# Minibinder variants against the SUKH-3 immunity protein

The target was the SUKH-3 immunity protein of a toxin-antitoxin system.

Target sequence: MGEIAVERRTVEWVSNPRDTESALSWQLERVGSAAWQDWSLKFQRMAFGYAQDSGWHDPADALRWLDHHALLHEGAVPRGALVWYQAADRIRVACSLGSGQVVGPLPSGQVGVAELSELSTDYVWSDAHFPFAH

Starting binder sequence: MLEALRRLMDFLRRLARVGRPSAKDRIMLRADLIEFAYEMTPPEVRAARKRAARERARALGNPDASDDDDEYDRSATLPR

All structures and binding outcomes described here were computed, and none was measured.

## Helix 2 and the loop after helix 3

The first design carried R26A in binder helix 2, where the arginine had rested against target D122 and formed a salt bridge with it. The replacement was predicted to be tolerated, with no real change, so the starting binder remained the running best. Alanine still touched D122, and binder A23 also came against that residue. The salt bridge probably contributed little, as is common for charge pairs exposed to water.

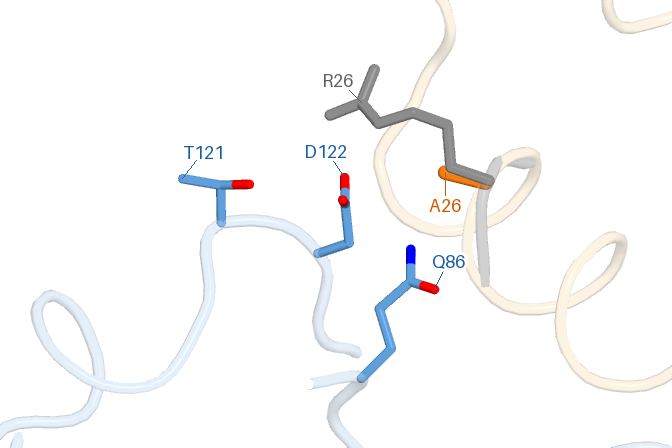
R26A near target Q86, T121 and D122, with the old side chain in gray, the new one in orange and target residues in blue. The close-ups each come from a single predicted structure, whose polar contacts are dashed; some don't hold up in repeat predictions, and the text doesn't count them.

S66W put a large aromatic ring in the binder loop, where serine had made no steady contact with the target. Predicted binding stayed about level, and the replacement was not kept. The tryptophan only grazed target K42, suggesting that the added bulk found little surface to cover.

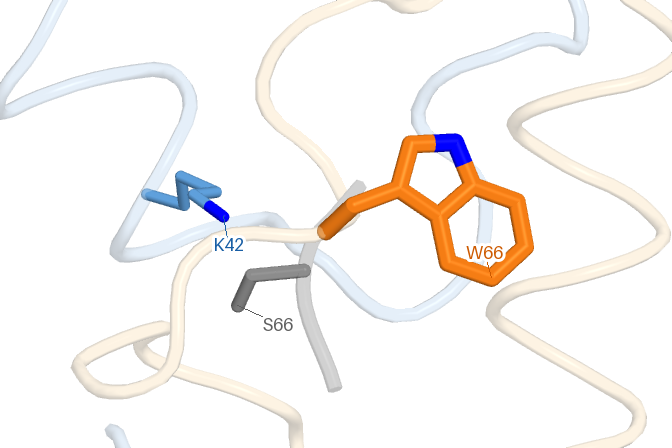
S66W in the binder loop, shown with target K42.

## Contacts with target D122, A34 and A35

The next design paired R26S with L60M. Binder R26 had formed the salt bridge to target D122, while L60, in binder helix 3, had lain against target A34 and A35. The pair was predicted to be tolerated but did not displace the running best. Serine made hydrogen bonds to target Q86 and D122, and methionine covered the same alanines as leucine. Those hydrogen bonds may have been worth little, since alanine at position 26 had fared as well without them.

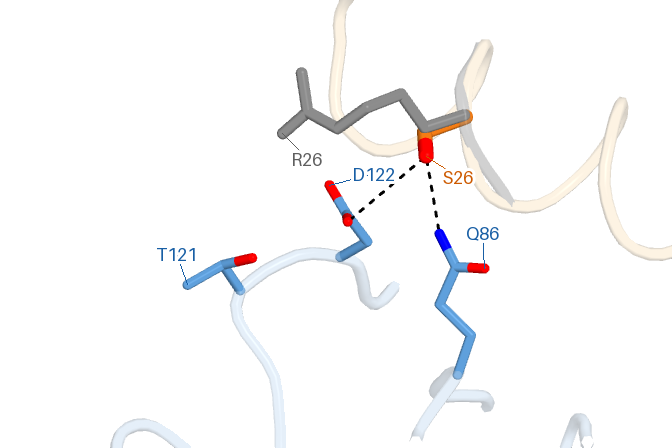
R26S with target Q86, T121 and D122.

L60M was then made alone, again changing the leucine beside target A34 and A35. It was predicted to be neutral, and leucine stayed. Methionine reproduced the old contacts, so this small nonpolar patch seemed equally well served by either hydrophobic side chain.

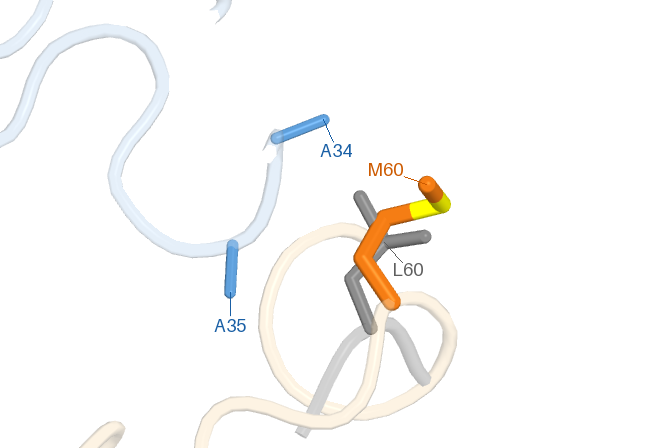
L60M beside target A34 and A35.

## The contact face of helix 2

I34V shortened a binder side chain that had nestled against target A60, R90 and I91. This replacement was predicted to be tolerated, without a gain, and was not carried forward. Valine retained only the contact with A60, while elsewhere binder R54 met target W39 and binder D64 formed a salt bridge with target K42. Either the extra reach of isoleucine mattered little, or these distant contacts offset its loss.

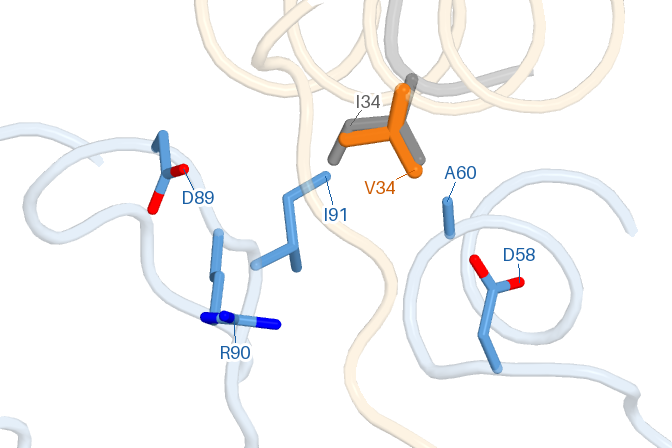
I34V among target D58, A60, D89, R90 and I91.

K24A removed a lysine that had paired with target D67 and leaned on target E74 and V124. The predicted effect was negligible, leaving the running best unchanged. Alanine touched only E74, and binder E71 gained a salt bridge with target K42. Although a positive charge complemented this acidic patch, it did not appear essential.

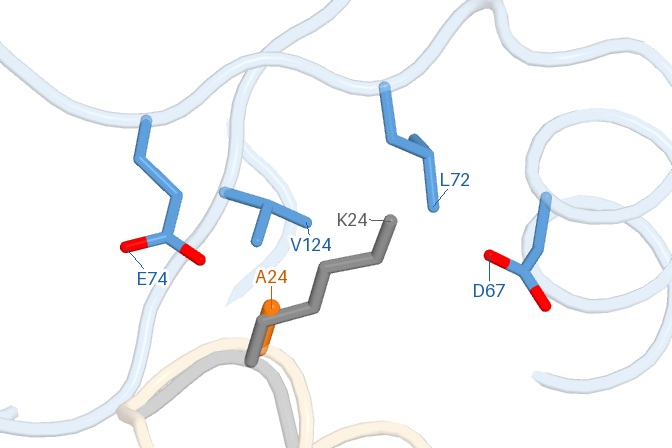
K24A with target D67, L72, E74 and V124.

## The loop around target W39 and K42

A65M lengthened a binder loop residue that had only brushed target K42. The replacement was predicted to be advantageous, and this design became the running best. Methionine lay against target W39 and K42, and nearby binder D69 gained a salt bridge to K42. The flexible, nonpolar side chain probably helped by covering the tryptophan ring and the hydrocarbon stem of the lysine, which alanine had been too short to do.

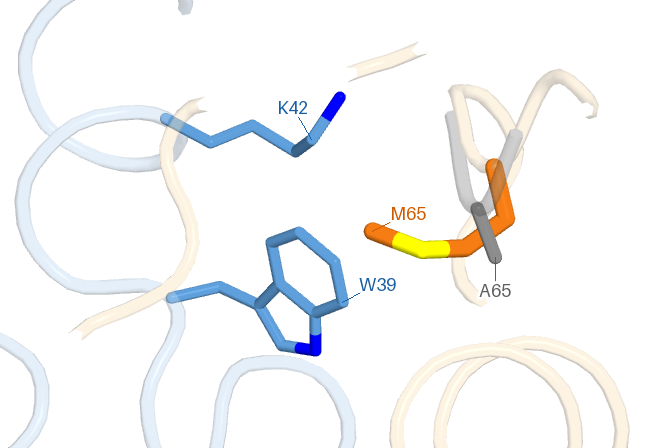
A65M beside target W39 and K42.

With M65 in place, Y72I changed a loop tyrosine that had rested on target D38 and W39. It was predicted to be tolerated, but offered no advance and was not retained. Isoleucine met the same target residues, which suggested that neither the aromatic ring nor its hydroxyl was required for this contact.

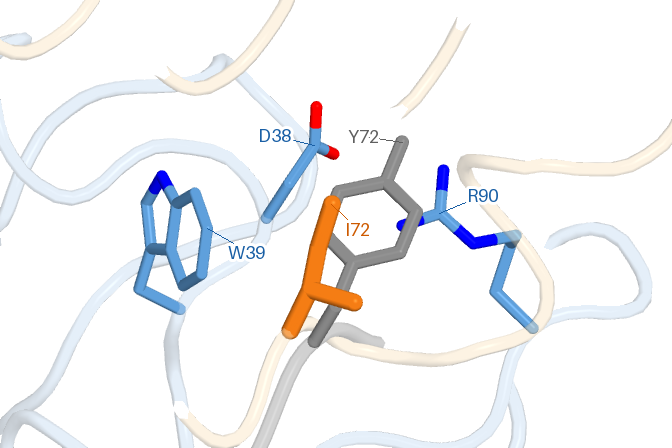
Y72I with target D38, W39 and R90.

In N62H, the outgoing asparagine had touched target A35 and W36 and made a hydrogen bond to the A35 backbone. Modelled binding was about the same, so asparagine stayed. Histidine lost the hydrogen bond but spread across target A35, W36, W39 and K42, while binder D64 lost its contacts with target K42 and M46. The broader coverage and the losses may have cancelled out.

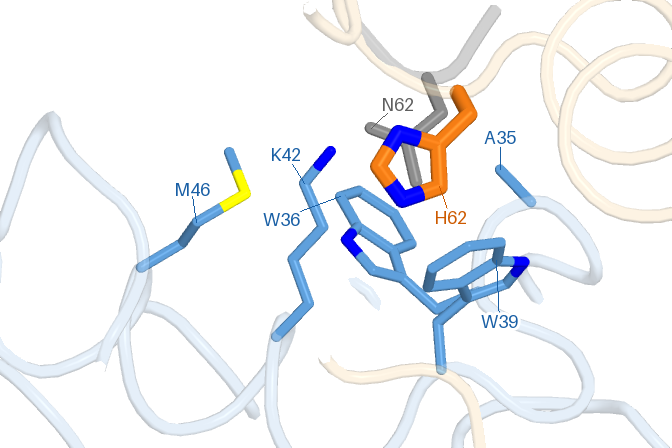
N62H among target A35, W36, W39, K42 and M46.

E71D shortened a closely engaged loop residue. The glutamate had lain against target L41, K42, D53 and S54, with a salt bridge to R45 and hydrogen bonds to S54 and the H57 backbone. The replacement was predicted to be tolerated, and the running best kept its glutamate. Aspartate still touched L41 and K42, and preserved the R45 salt bridge and a hydrogen bond to S54. Those interactions may have been sufficient, perhaps helped by relief from the nearby negative charge of target D53.

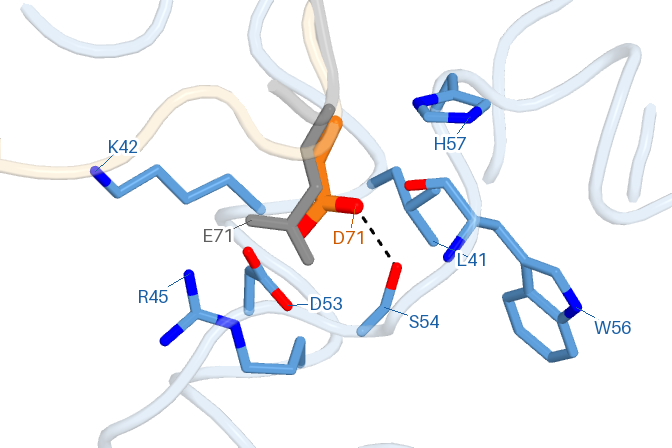
E71D with target L41, K42, R45, D53, S54, W56 and H57.

## Helix 1 and the start of the loop

R7W and P63I came together. In binder helix 1, R7 had sat near the like charge of target R64, while loop residue P63 had no steady target contact in the running best. The combination was predicted to be neutral, and neither replacement was kept. Tryptophan made no lasting contact, and isoleucine settled against target A35 and W36. Removing a repulsion and adding nonpolar contact might have been expected to help, so the contacts did not explain the result.

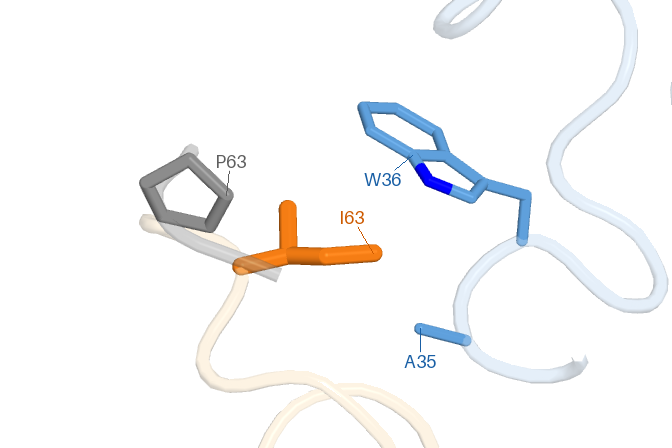
P63I beside target A35 and W36.

## Helices 2 and 3 and the far end of the loop

Another design combined R26L, I34F and L60F. Binder R26 had paired with target D122, binder I34 had touched target A60, R90 and I91, and binder L60 had covered target A34 and A35. Together the replacements were predicted to be damaging, and all were dropped.

Leucine still touched D122, without the salt bridge, and F60 kept the alanine contacts. F34 left A60 and lay against target Q86, D89, R90 and I91. Binder I27 and R30 both lost contact with I91, and the backbone of binder A31 lost its hydrogen bond to target R64. The larger ring at position 34 may have unseated helix 2, although no design tested it alone.

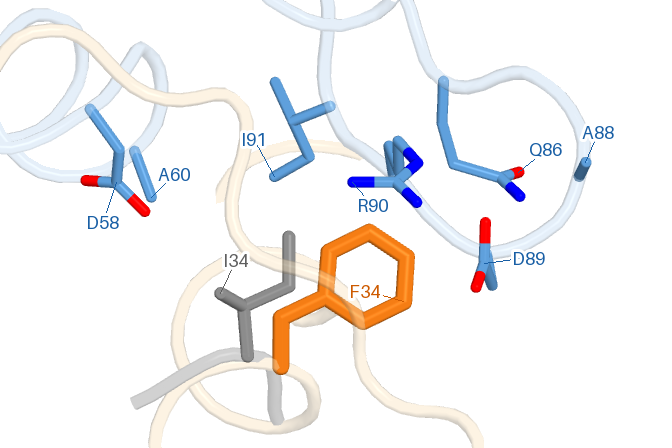
I34F among target D58, A60, Q86, A88, D89, R90 and I91.

K24R and D32Y in helix 2 were made with R74V in the loop. Binder K24 had formed a salt bridge with target D67 and touched target E74 and V124. Binder D32 had lacked a steady contact, and binder R74 had leaned on target D58. This set was predicted to be advantageous, and all three replacements entered the running best.

R24 kept the lysine's contacts and added a hydrogen bond to the backbone of target L72. Y32 lay against target R64, V74 still met D58, and binder Y38 gained a hydrogen bond to target H57. Arginine's greater capacity for hydrogen bonding could have helped, as could an aromatic ring beside the cationic R64, but the individual contributions were not separated.

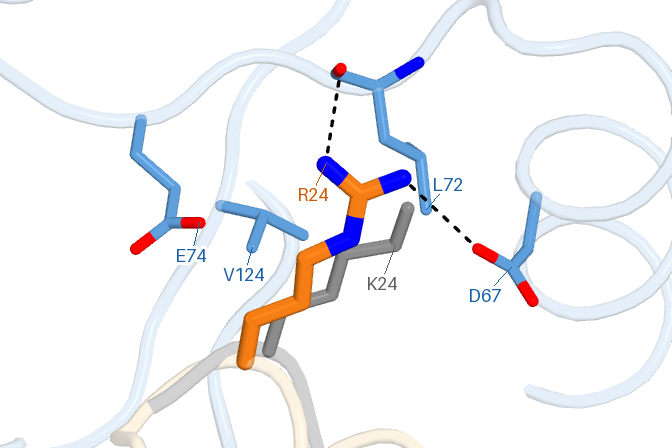
K24R with target D67, L72, E74 and V124.

A23N and K50Y changed two lightly engaged binder residues: A23 in helix 2 had skimmed target T121 and D122, and K50 in helix 3 had just reached target W39. The design was predicted to be tolerated, with no net benefit, and was set aside. N23 made a hydrogen bond to the backbone of target T121, and Y50 to that of target H57, while binder I27 lost contact with target V124. The new bonds may only have repaid the cost of taking polar groups out of water.

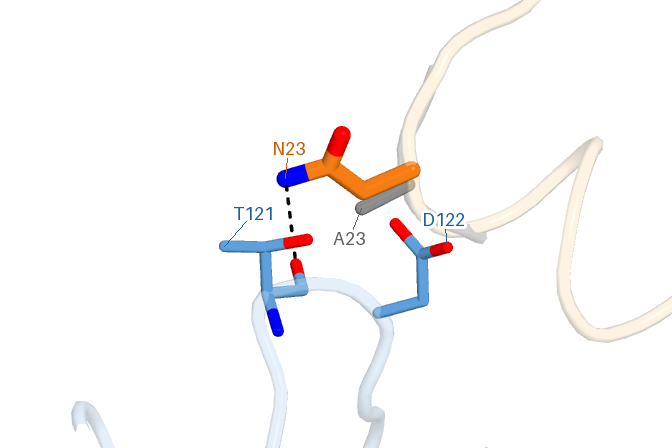
A23N beside target T121 and D122.

## Contacts around target R90 and I91

R30L was combined with V74G. In helix 2, R30 had touched target Q86 and I91 and made a hydrogen bond to the backbone of target A88, while loop residue V74 had rested on target D58. The pair was predicted to be advantageous and was carried into a new running best.

Leucine gave up the hydrogen bond but fitted against target Q86, D89, R90 and I91. Glycine only grazed R90, while binder M65 reached target W36 and binder Y72 formed a backbone hydrogen bond with target H57. A compact nonpolar side chain may have suited the surface around I91, and glycine may have let the loop settle more comfortably. Neither replacement was tested alone.

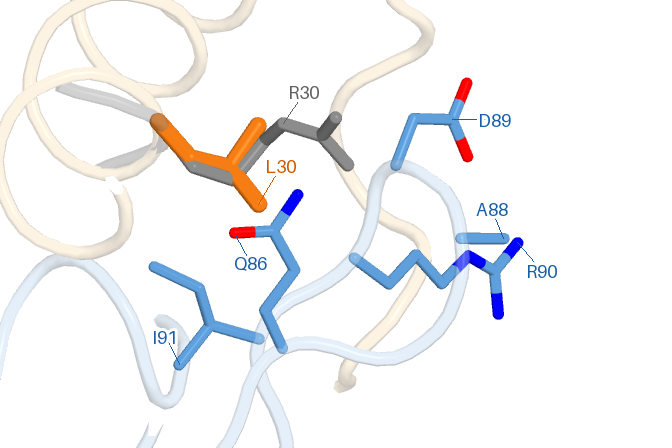
R30L among target Q86, A88, D89, R90 and I91.

## Contacts with target D122, R64 and R45

A23Y, Y32D and E71T were made together. Binder A23 had touched target D122, and binder Y32 had lain against target R64. Binder E71 had sat against target L41, K42, D53 and S54, with its salt bridge to R45 and hydrogen bonds to S54 and H57. The combination was predicted to be damaging, so the running best stood.

Y23 touched target E74, D122 and Y123, making a hydrogen bond to E74. D32 formed a salt bridge with R64, but binder E35 and A31 lost their bonds to that residue. T71 met target L41, W56, H57 and D58 without the glutamate's salt bridge or hydrogen bonds. Loss of the acid at position 71 was a plausible cause, given that aspartate had been tolerated, though the rearrangement around R64 could also have contributed.

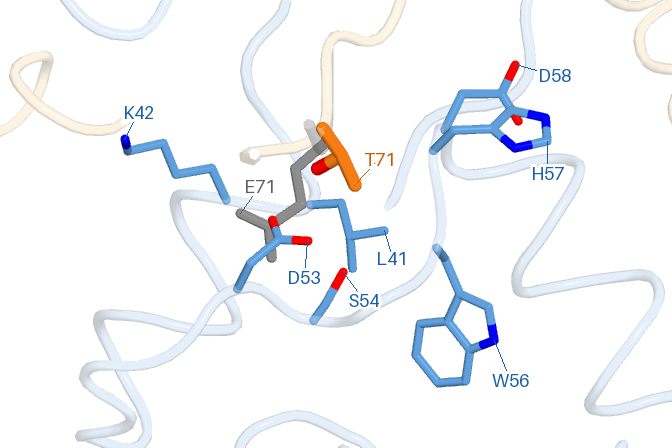
E71T with target L41, K42, D53, S54, W56, H57 and D58.

## The whole interface

The best design overall differed from the start by K24R, R30L, D32Y, A65M and R74G. Its predicted binding was far better than that of the starting binder, and its interface was modelled with confidence.

Final binder sequence: MLEALRRLMDFLRRLARVGRPSARDRIMLLAYLIEFAYEMTPPEVRAARKRAARERARALGNPDMSDDDDEYDGSATLPR

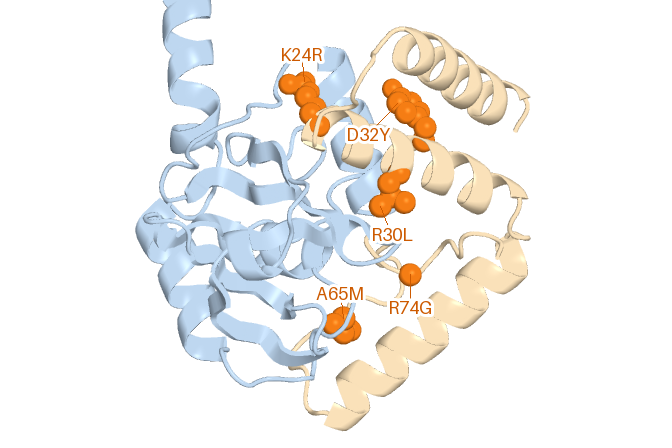
The whole final complex, with the target in pale blue, the binder in pale orange and side chains that differ from the start as orange spheres.

The predictions favored a binder that engaged this target through helix 2 and the long loop. On the helix, nonpolar I27, M28, L30 and I34 covered the surface around target A60, L63, Y85 and I91. Beside them, binder R24 paired with target D67 and E74, while aromatic Y32 and acidic E35 of the binder met target R64. Support for R24, L30, Y32 and the loop's G74 came only from combined replacements.

In the loop, the clearest predicted preference was for a long nonpolar side chain at position 65, against target W39 and K42. An acid at binder position 71 suited target R45 and S54. Binder D73 bonded to target S40 and R92, but was never varied. Binder positions 26, 60, 62 and 72 accepted alternatives with little predicted effect, and bulk at 66 added nothing. The predictions argued for avoiding a large ring at 34, and for not giving up the acid at 71 or the tyrosine at 32, though each warning rested on a design with several replacements.